# Editing a minibinder against a DUF6869 protein

Our target was a DUF6869 domain-containing protein from Pseudomonadota, possibly just one domain of it. Its site was built from helices and loops, with aromatic side chains lying among charged ones. All structures and outcomes here were predicted by a model; none was measured.

The target sequence: MTEQDFHAWATAYIEAQSQADHINEKHPMWWPIGKFFDLQREHPEDCWRAILAVLDLQPSEKVLGMLAAGPLEDLIEDHGEQFIERIEIEARRRSDFRSLLRGVWKSSTLEIWARVERACEAAT

The starting binder, 86 residues long: DDDDDDDDDDDDEEAADILYRLRELRQRIEEKLDAPNSRYRVYYYKQELMALAEEAEKVSSSGGEEIDEEIDLTQDALEEFAEKNQ

Backbone model:
């Protein structure tokens, strides 16, 4: 996928989740939601890039909450060892990412979760 | 028993995978019931259930009754979760 593809996915995701109460799998705006579910197990790198692309568009608190509790929490749960160093780096660099990360509940292993918690607190 | 049959092995594996993922989802929902301020998580779990239910409709297999039962149990768990996290 190209950067333009991730931007299109992120733009559609924000629109879809803003209307989440009206969207099911048959709705034409379902695809950006379903894409995270389709890719999460075997394509976590695309999911990581999509999460960052969504964050970059500065969505509403509702969309950020769903992004944190859904795709980001699932990424940490299923692929935490692969992404924890990148999570630490982004949390150090970006206050918006730290705020997003605070929306994730306890997940993954004890070791990974302890690192996530410290990353949320690593504000400078 | 049925594992040496012809070209339909993929449908049986897909049905088994869907059932496993539904049971995993229900377990996650039940484990997270005590989490405070989980209303956004309710929306996400509803979306995950919708995705799994649609996959199940595409798979015509012997596991359909078990899948339907698990979907119903998961819907009940989500309703209970949503009531506690208003």
């Amino acid at each position: 996928m190209t950067e333009q593809d991730f931007h299109a996915w992120a733009t559609a995701y924000i629109e879809a989740q803003s209307q989440a109460d009206h969207i099911n799998e048959k709705h034409p705006m379902w695809w950006p939601i379903g894409k995270f579910f389709d890719l999460q197990r075997e394509h976590p790198e695309d999911c990581w890039r999509a999460i960052l692309a969504v964050l970059d568009l500065q969505p509403s608190e509702k969309v950020l909450g769903m992004l944190a509790a859904g795709p980001l929490e699932d990424l940490i749960e299923d692929h935490g060892e692969q992404f924890i160093e990148r999570i630490e780096i982004e949390a150090r660099r970006r206050s918006d990412f730290r705020s997003l990360l605070r929306g994730v509940w306890k997940s993954s292993t004890l070791e990974i979760w302890a690192r996530v918690e410290r990353a949320c607190e690593a504000a400078t | 028993d049925d594992d040496d049959d012809d070209d339909d092995d993929d449908d049986d594996e897909e049905a088994a995978d869907i059932l496993y993922r539904l049971r995993e989802l229900r377990q996650r929902i039940e484990e997270k019931l005590d989490a405070p301020n989980s209303r956004y998580r309710v929306y996400y779990y509803k979306q995950e259930l919708m995705a799994l239910a649609e996959e199940a409709e595409k798979v015509s297999s012997s596991g359909g009754e078990e899948i339907d039962e698990e979907i119903d149990l998961t819907q009940d768990a989500l309703e209970e979760f949503a009531e506690k996290n208003q």

The binder met the site with two helices and the loop between them. A script chose the edits, and each candidate was made from, and compared with, the best design so far.

## Gln47His

We began in the binder's second helix with Gln47His, which the model found less likely to bind. The glutamine had hydrogen-bonded to target Gln17 while resting against Trp30, Ile33 and Phe37. A rigid ring may have been unable to do both jobs, though no reliable pose emerged to confirm this.

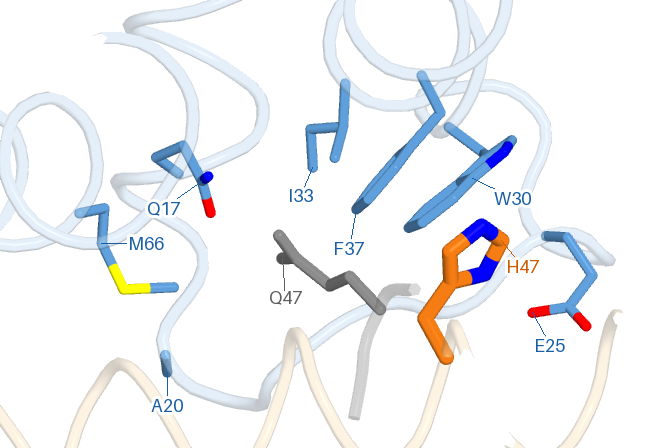
Gln47His, with the old side chain gray, the new one orange and target residues, including Gln17, Trp30 and Phe37, blue. Each close-up shows one of several predicted models, with close polar atoms joined by dashes; the text goes by what most predictions agree on, which may be fewer bonds.

## Arg41Glu and Tyr45Trp

Together, Arg41Glu and Tyr45Trp lowered the predicted chance of binding. In the second helix, binder Arg41 had formed a salt bridge with target Glu73 and touched Ala69 and Trp105, whereas binder Tyr45 only grazed Glu73. Setting acid against acid was a plausible cost, but the pose was uncertain.

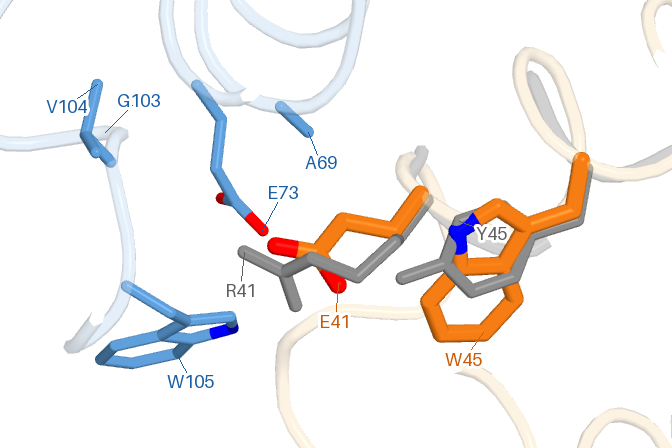
Arg41Glu and Tyr45Trp laid onto the earlier pose, with target Ala69, Glu73 and Trp105.

## Gln47Met and Glu54Asp

The candidate with Gln47Met and Glu54Asp was far less likely to bind, by the model. Methionine lacked the amide that had bonded to target Gln17, and aspartate shortened a side chain that had reached target Glu25. Either could have mattered, and the binder could not be placed with confidence.

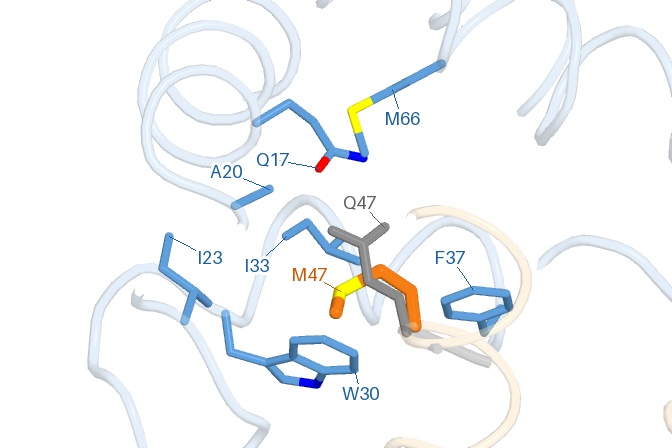
Gln47Met laid onto the earlier pose, among target Gln17, Trp30, Ile33 and Phe37.

## Tyr44Met and Lys58Arg

With Tyr44Met and Lys58Arg, the model judged binding less likely. Binder Tyr44 had lain against target Phe37, Gly70 and Pro71 and hydrogen-bonded to Asp74; binder Lys58, further along the second helix, had no lasting partner. That cast suspicion on losing the tyrosine, although the new pose was unreliable.

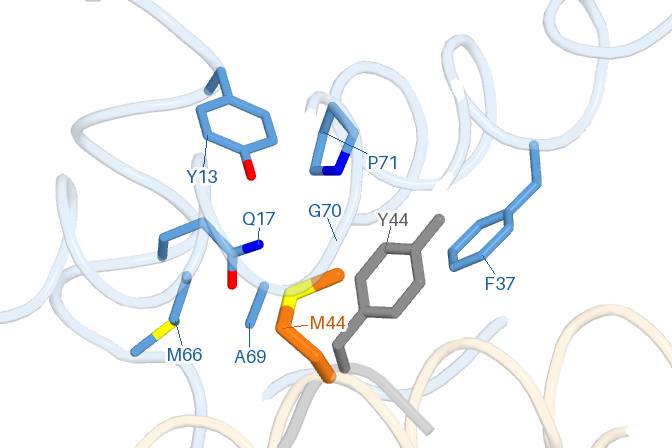
Tyr44Met with target Phe37, Gly70 and Pro71.

## Ala35Arg

In the binder's loop, Ala35Arg made predicted binding less likely. The alanine had sat against target Trp105. Perhaps that spot suited a small side chain, but there was no dependable pose to show what arginine did.

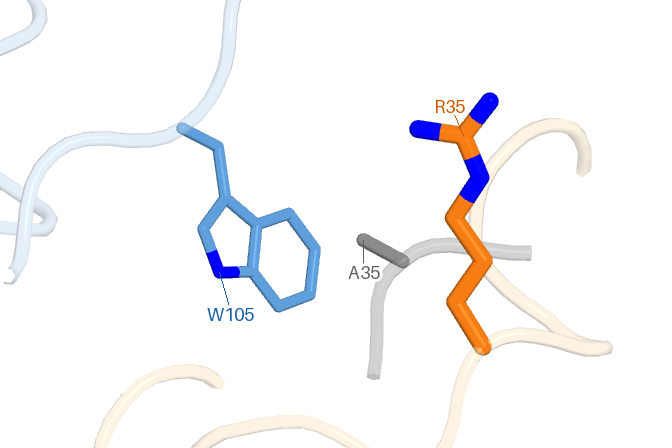
Ala35Arg beside target Trp105.

## Asp17Glu

Asp17Glu, in the first helix, left the modelled likelihood of binding about the same. Aspartate had formed a salt bridge with the target's Arg41, while the longer glutamate found no stable contact. The bridge therefore seemed to contribute little, and the edit was not kept.

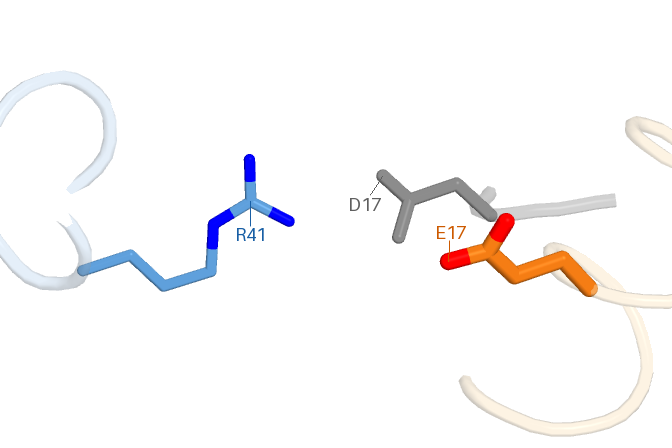
Asp17Glu with the target's Arg41.

## Gln47Lys

Gln47Lys gave a candidate that the model considered less likely to bind. It put a positive charge where a neutral amide had nestled among target Trp30, Ile33 and Phe37. Burying a charge there was probably costly, though the pose remained unresolved.

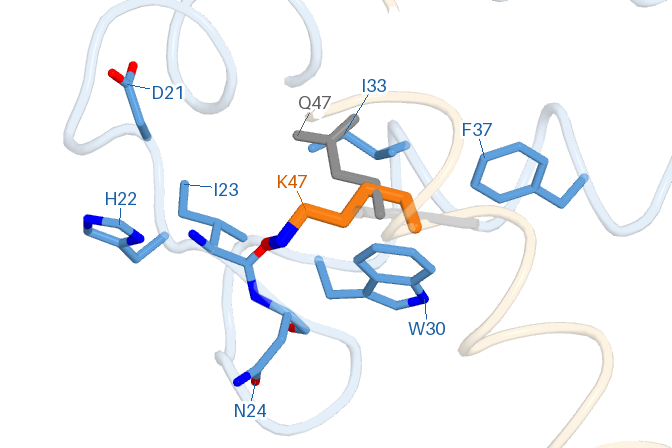
Gln47Lys with target Trp30, Ile33 and Phe37.

## Arg28Lys

Arg28Lys, in the first helix, made the design more likely to bind, by the model. Arginine had only brushed target Asp74, but lysine formed a salt bridge with it. Since the charge was unchanged, the gain presumably came from geometry. Lys28 was carried forward in the best design so far.

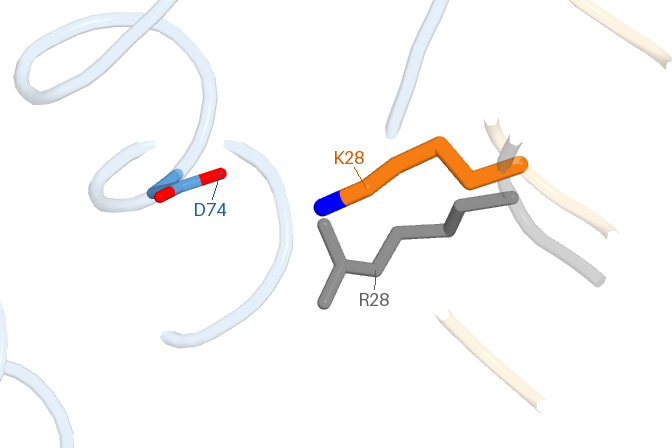
Arg28Lys with target Asp74.

## Gln47Ser and Glu48Phe

Predicted binding became far less likely with Gln47Ser and Glu48Phe. Serine kept the hydrogen bond to target Gln17 but gave up the packing around it. Phenylalanine removed an acid near target Asp74 and touched Trp30 and Phe37. The binder also shifted: its Asp17 and Arg21 left the target's Arg41, and Arg21 paired with target Asp38. The hydrogen bond alone was apparently not enough to hold this candidate in place.

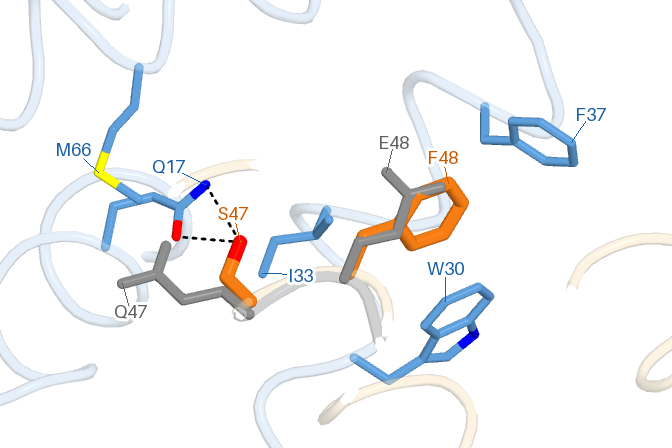
Gln47Ser and Glu48Phe, with the old binder laid onto the new pose, near target Gln17, Trp30 and Phe37.

## Gln47His alongside Lys28

Gln47His returned, now with Lys28 present, and the candidate was far less likely to bind in the prediction. Histidine touched target Trp30 and Phe37 but lost Gln17 and Ile33. The binder moved, its Tyr43 and Tyr44 found new partners, and its Lys28 parted from target Asp74. This suggested that glutamine helped position the whole interface.

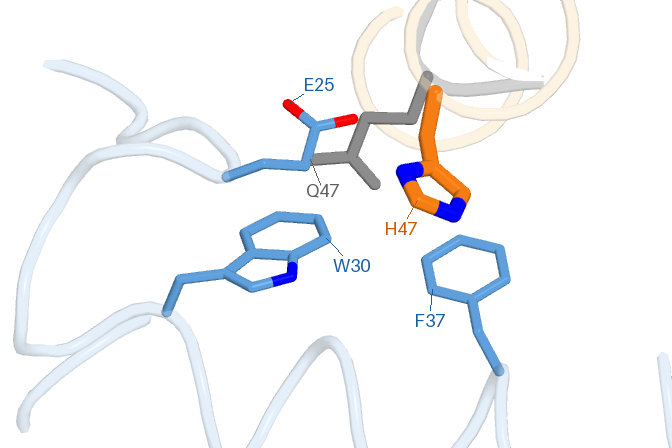
Gln47His, with the old binder laid onto the new pose, near target Glu25, Trp30 and Phe37.

## Arg41Glu and Glu54Ser

Pairing Arg41Glu with Glu54Ser sharply reduced the modelled chance of binding. Once more an acid replaced the partner of target Glu73, while serine shortened the side chain that had met target Glu25. Repulsion was a reasonable guess, but no trustworthy pose emerged and neither edit was tested alone.

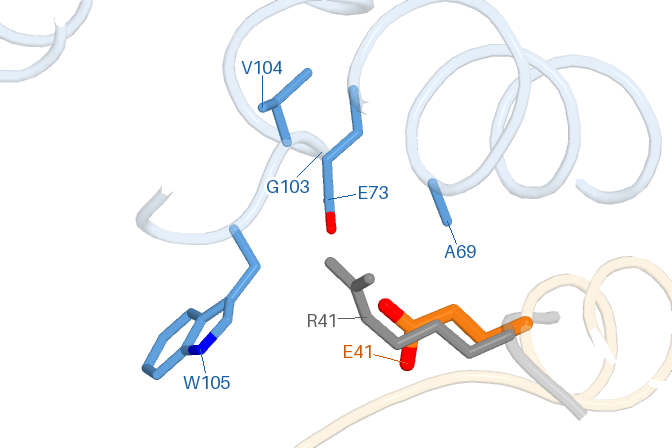
Arg41Glu laid onto the earlier pose, with target Glu73 and Trp105.

## Tyr44Met

Tried by itself, Tyr44Met was less likely to bind, according to the model. Methionine lay against target Met66, Ala69 and Gly70, giving up Phe37, Pro71 and the hydrogen bond to Asp74. Binder Lys28 lost its bridge to Asp74 too. Nonpolar packing seemed a poor substitute for a polar ring.

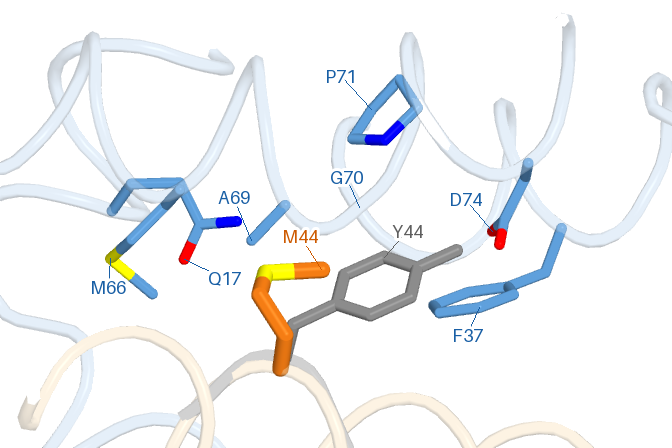
Tyr44Met with target Met66, Ala69, Gly70 and Asp74.

## Ala35Thr and Pro36Phe

The loop edits Ala35Thr and Pro36Phe left the candidate far less likely to bind, by the model. Both original residues had leaned on target Trp105. Added bulk, or the loss of proline's stiffness, may have disturbed the loop, but the pose was too uncertain to tell.

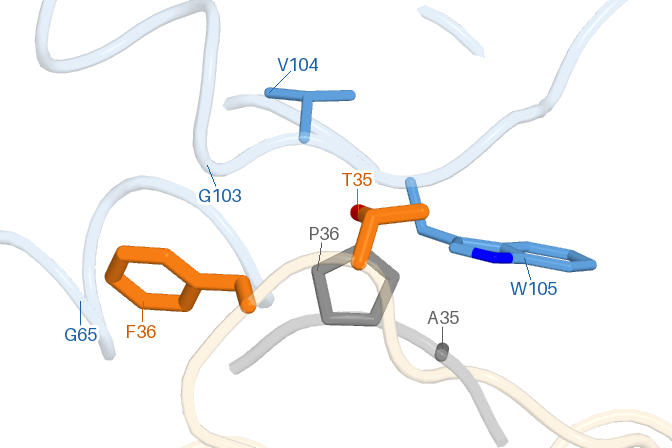
Ala35Thr and Pro36Phe with target Gly103, Val104 and Trp105.

## Tyr44His and Lys46Gln

Tyr44His with Lys46Gln raised the predicted likelihood of binding. Histidine, a smaller polar ring, kept contact with target Phe37 and Gly70 and the hydrogen bond to Asp74. Binder position 46 had no steady partner before or after. Elsewhere, binder Lys32 gained a hydrogen bond to target Ser107, and binder Tyr43 left target Asp21. Neither edit could be credited separately, and both entered the best design so far.

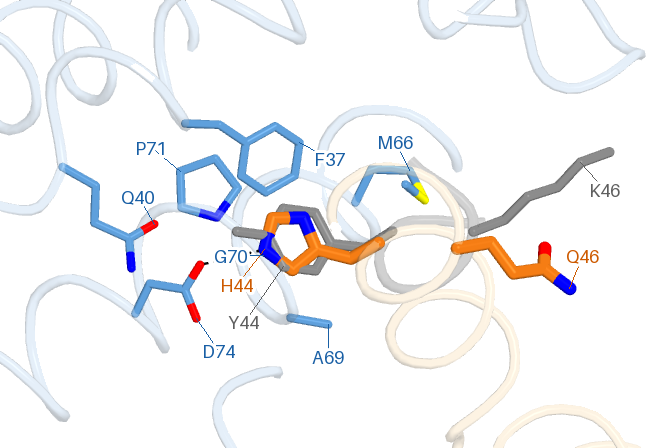
Tyr44His and Lys46Gln with target Phe37, Gly70 and Asp74.

## Arg41Ala and His44Leu

The model rated Arg41Ala with His44Leu far less likely to bind. Binder Arg41 had been bridging to target Glu73 and bonding to the backbone of Gly103, and binder His44 had bonded to target Asp74. Neither nonpolar replacement could supply such links, a likely explanation even without a credible pose.

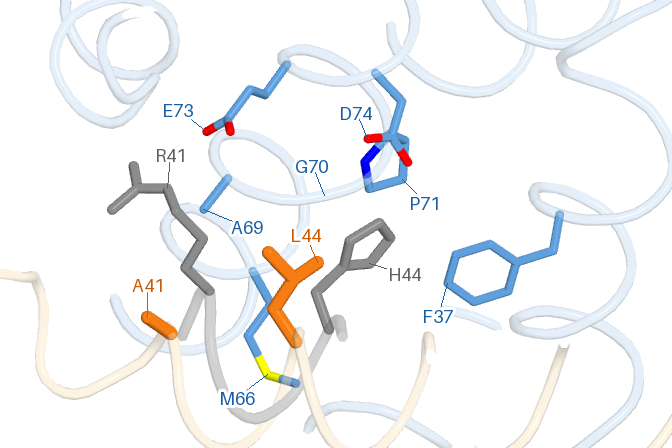
Arg41Ala and His44Leu with target Phe37, Glu73 and Asp74.

## Pro36Tyr and Ala51Ser

After Pro36Tyr and Ala51Ser, computed binding was far less likely. The new residues still touched target Trp105 and Phe37, respectively, so their own contacts did not explain the drop. Binder Lys28 and Lys32, however, lost their links to target Asp74 and Ser107, hinting at an indirect effect.

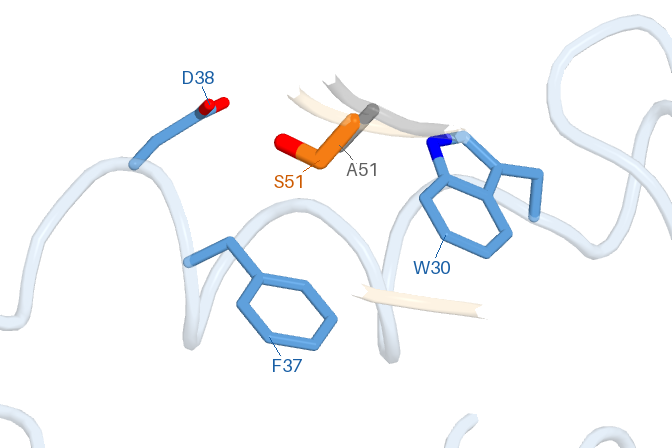
Ala51Ser with target Trp30, Phe37 and Asp38.

## His44Arg and Glu54Leu

His44Arg with Glu54Leu was also far less likely to bind, by the model. Arginine made a salt bridge with target Asp74, and leucine kept contact with target Glu25. Yet binder Lys28 and Lys32 lost their bridges to target Asp74 and Glu73. The arginine may have competed with Lys28, a reminder to check what a new salt bridge displaces.

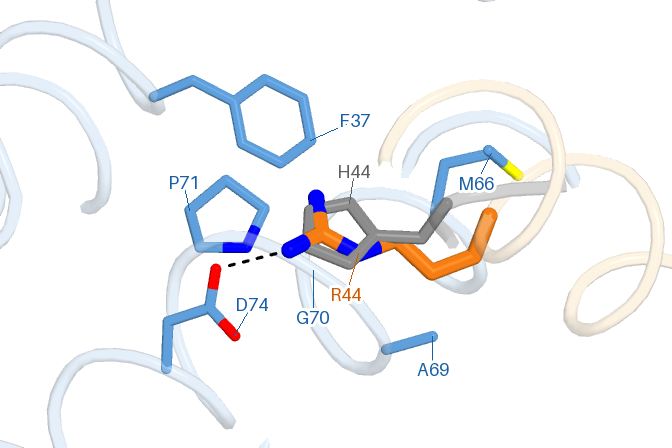
His44Arg with target Phe37, Ala69, Gly70 and Asp74.

## Ala51Tyr

Ala51Tyr, in the second helix, made binding more likely in the model. Alanine had touched only target Phe37; tyrosine reached Trp30, Phe37 and Asp38, and hydrogen-bonded to Asp38. A ring tipped with a hydroxyl seemed well matched to an aromatic patch with an acidic edge. Tyr51 joined the best design so far.

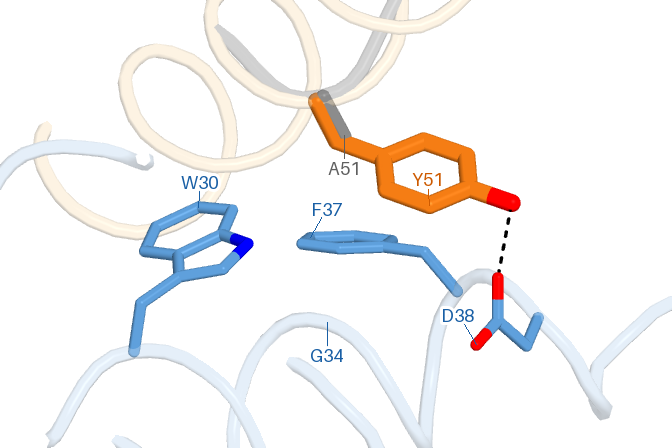
Ala51Tyr with target Trp30, Phe37 and Asp38.

## Ala35Tyr

The same substitution in the loop, Ala35Tyr, made predicted binding less likely. Tyrosine still met target Trp105, and packing was gained elsewhere, including binder Phe81 against that tryptophan, but binder Lys32 lost its bond to target Ser107. As with arginine here, extra bulk appeared unhelpful.

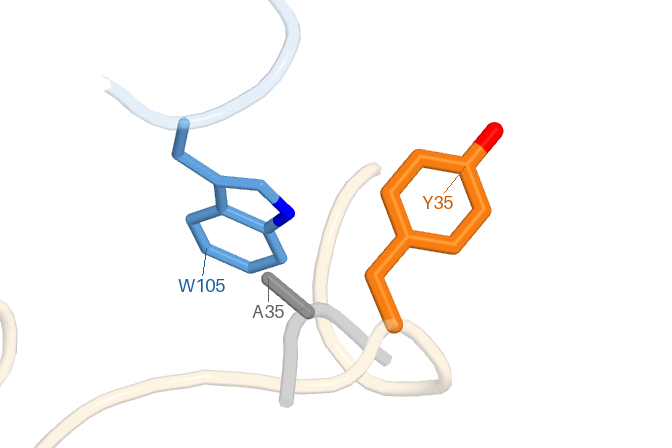
Ala35Tyr beside target Trp105.

## The design with Arg28Lys, Tyr44His, Lys46Gln and Ala51Tyr

The best design overall carried Arg28Lys, Tyr44His, Lys46Gln and Ala51Tyr. By the model, it was far more likely to bind than the start, and its interface was predicted with confidence.

Its sequence: DDDDDDDDDDDDEEAADILYRLRELRQKIEEKLDAPNSRYRVYHYQQELMYLAEEAEKVSSSGGEEIDEEIDLTQDALEEFAEKNQ

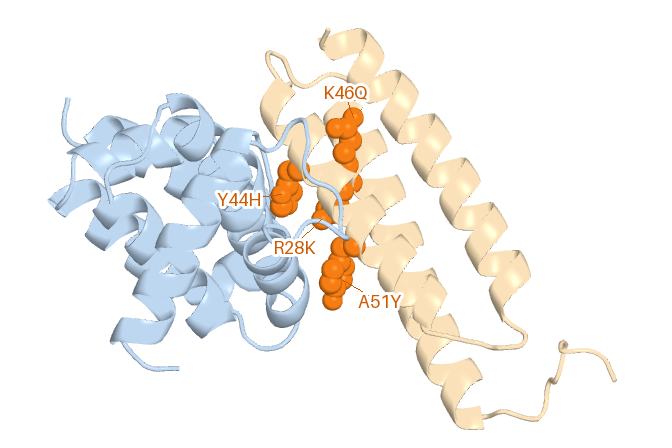
The whole final complex, with the target pale blue, the binder pale orange and side chains that differ from the start as orange spheres.

## What this target wanted from a binder

The predictions favored a second helix that combined packing with hydrogen bonding around target Phe37. That meant glutamine at binder position 47 for target Gln17, a polar ring such as histidine at 44 for target Asp74, and tyrosine at 51 for target Trp30 and Asp38. Binder Tyr40, Tyr43 and Met50 added packing but were never varied.

Beside that core, the predictions favored positive charges: binder Lys28 facing target Asp74, and binder Lys32 and Arg41 facing target Glu73. Against target Trp105, they favored the compact Ala35 and Pro36 of the binder's loop.

They argued against replacing binder Gln47, enlarging Ala35 or putting a nonpolar side chain at 44. On the weaker evidence of paired edits, they also discouraged removing the positive charge at binder position 41, placing arginine at 44 or putting an aromatic ring at 36. Added contacts tended to be favored when they left the existing polar links intact.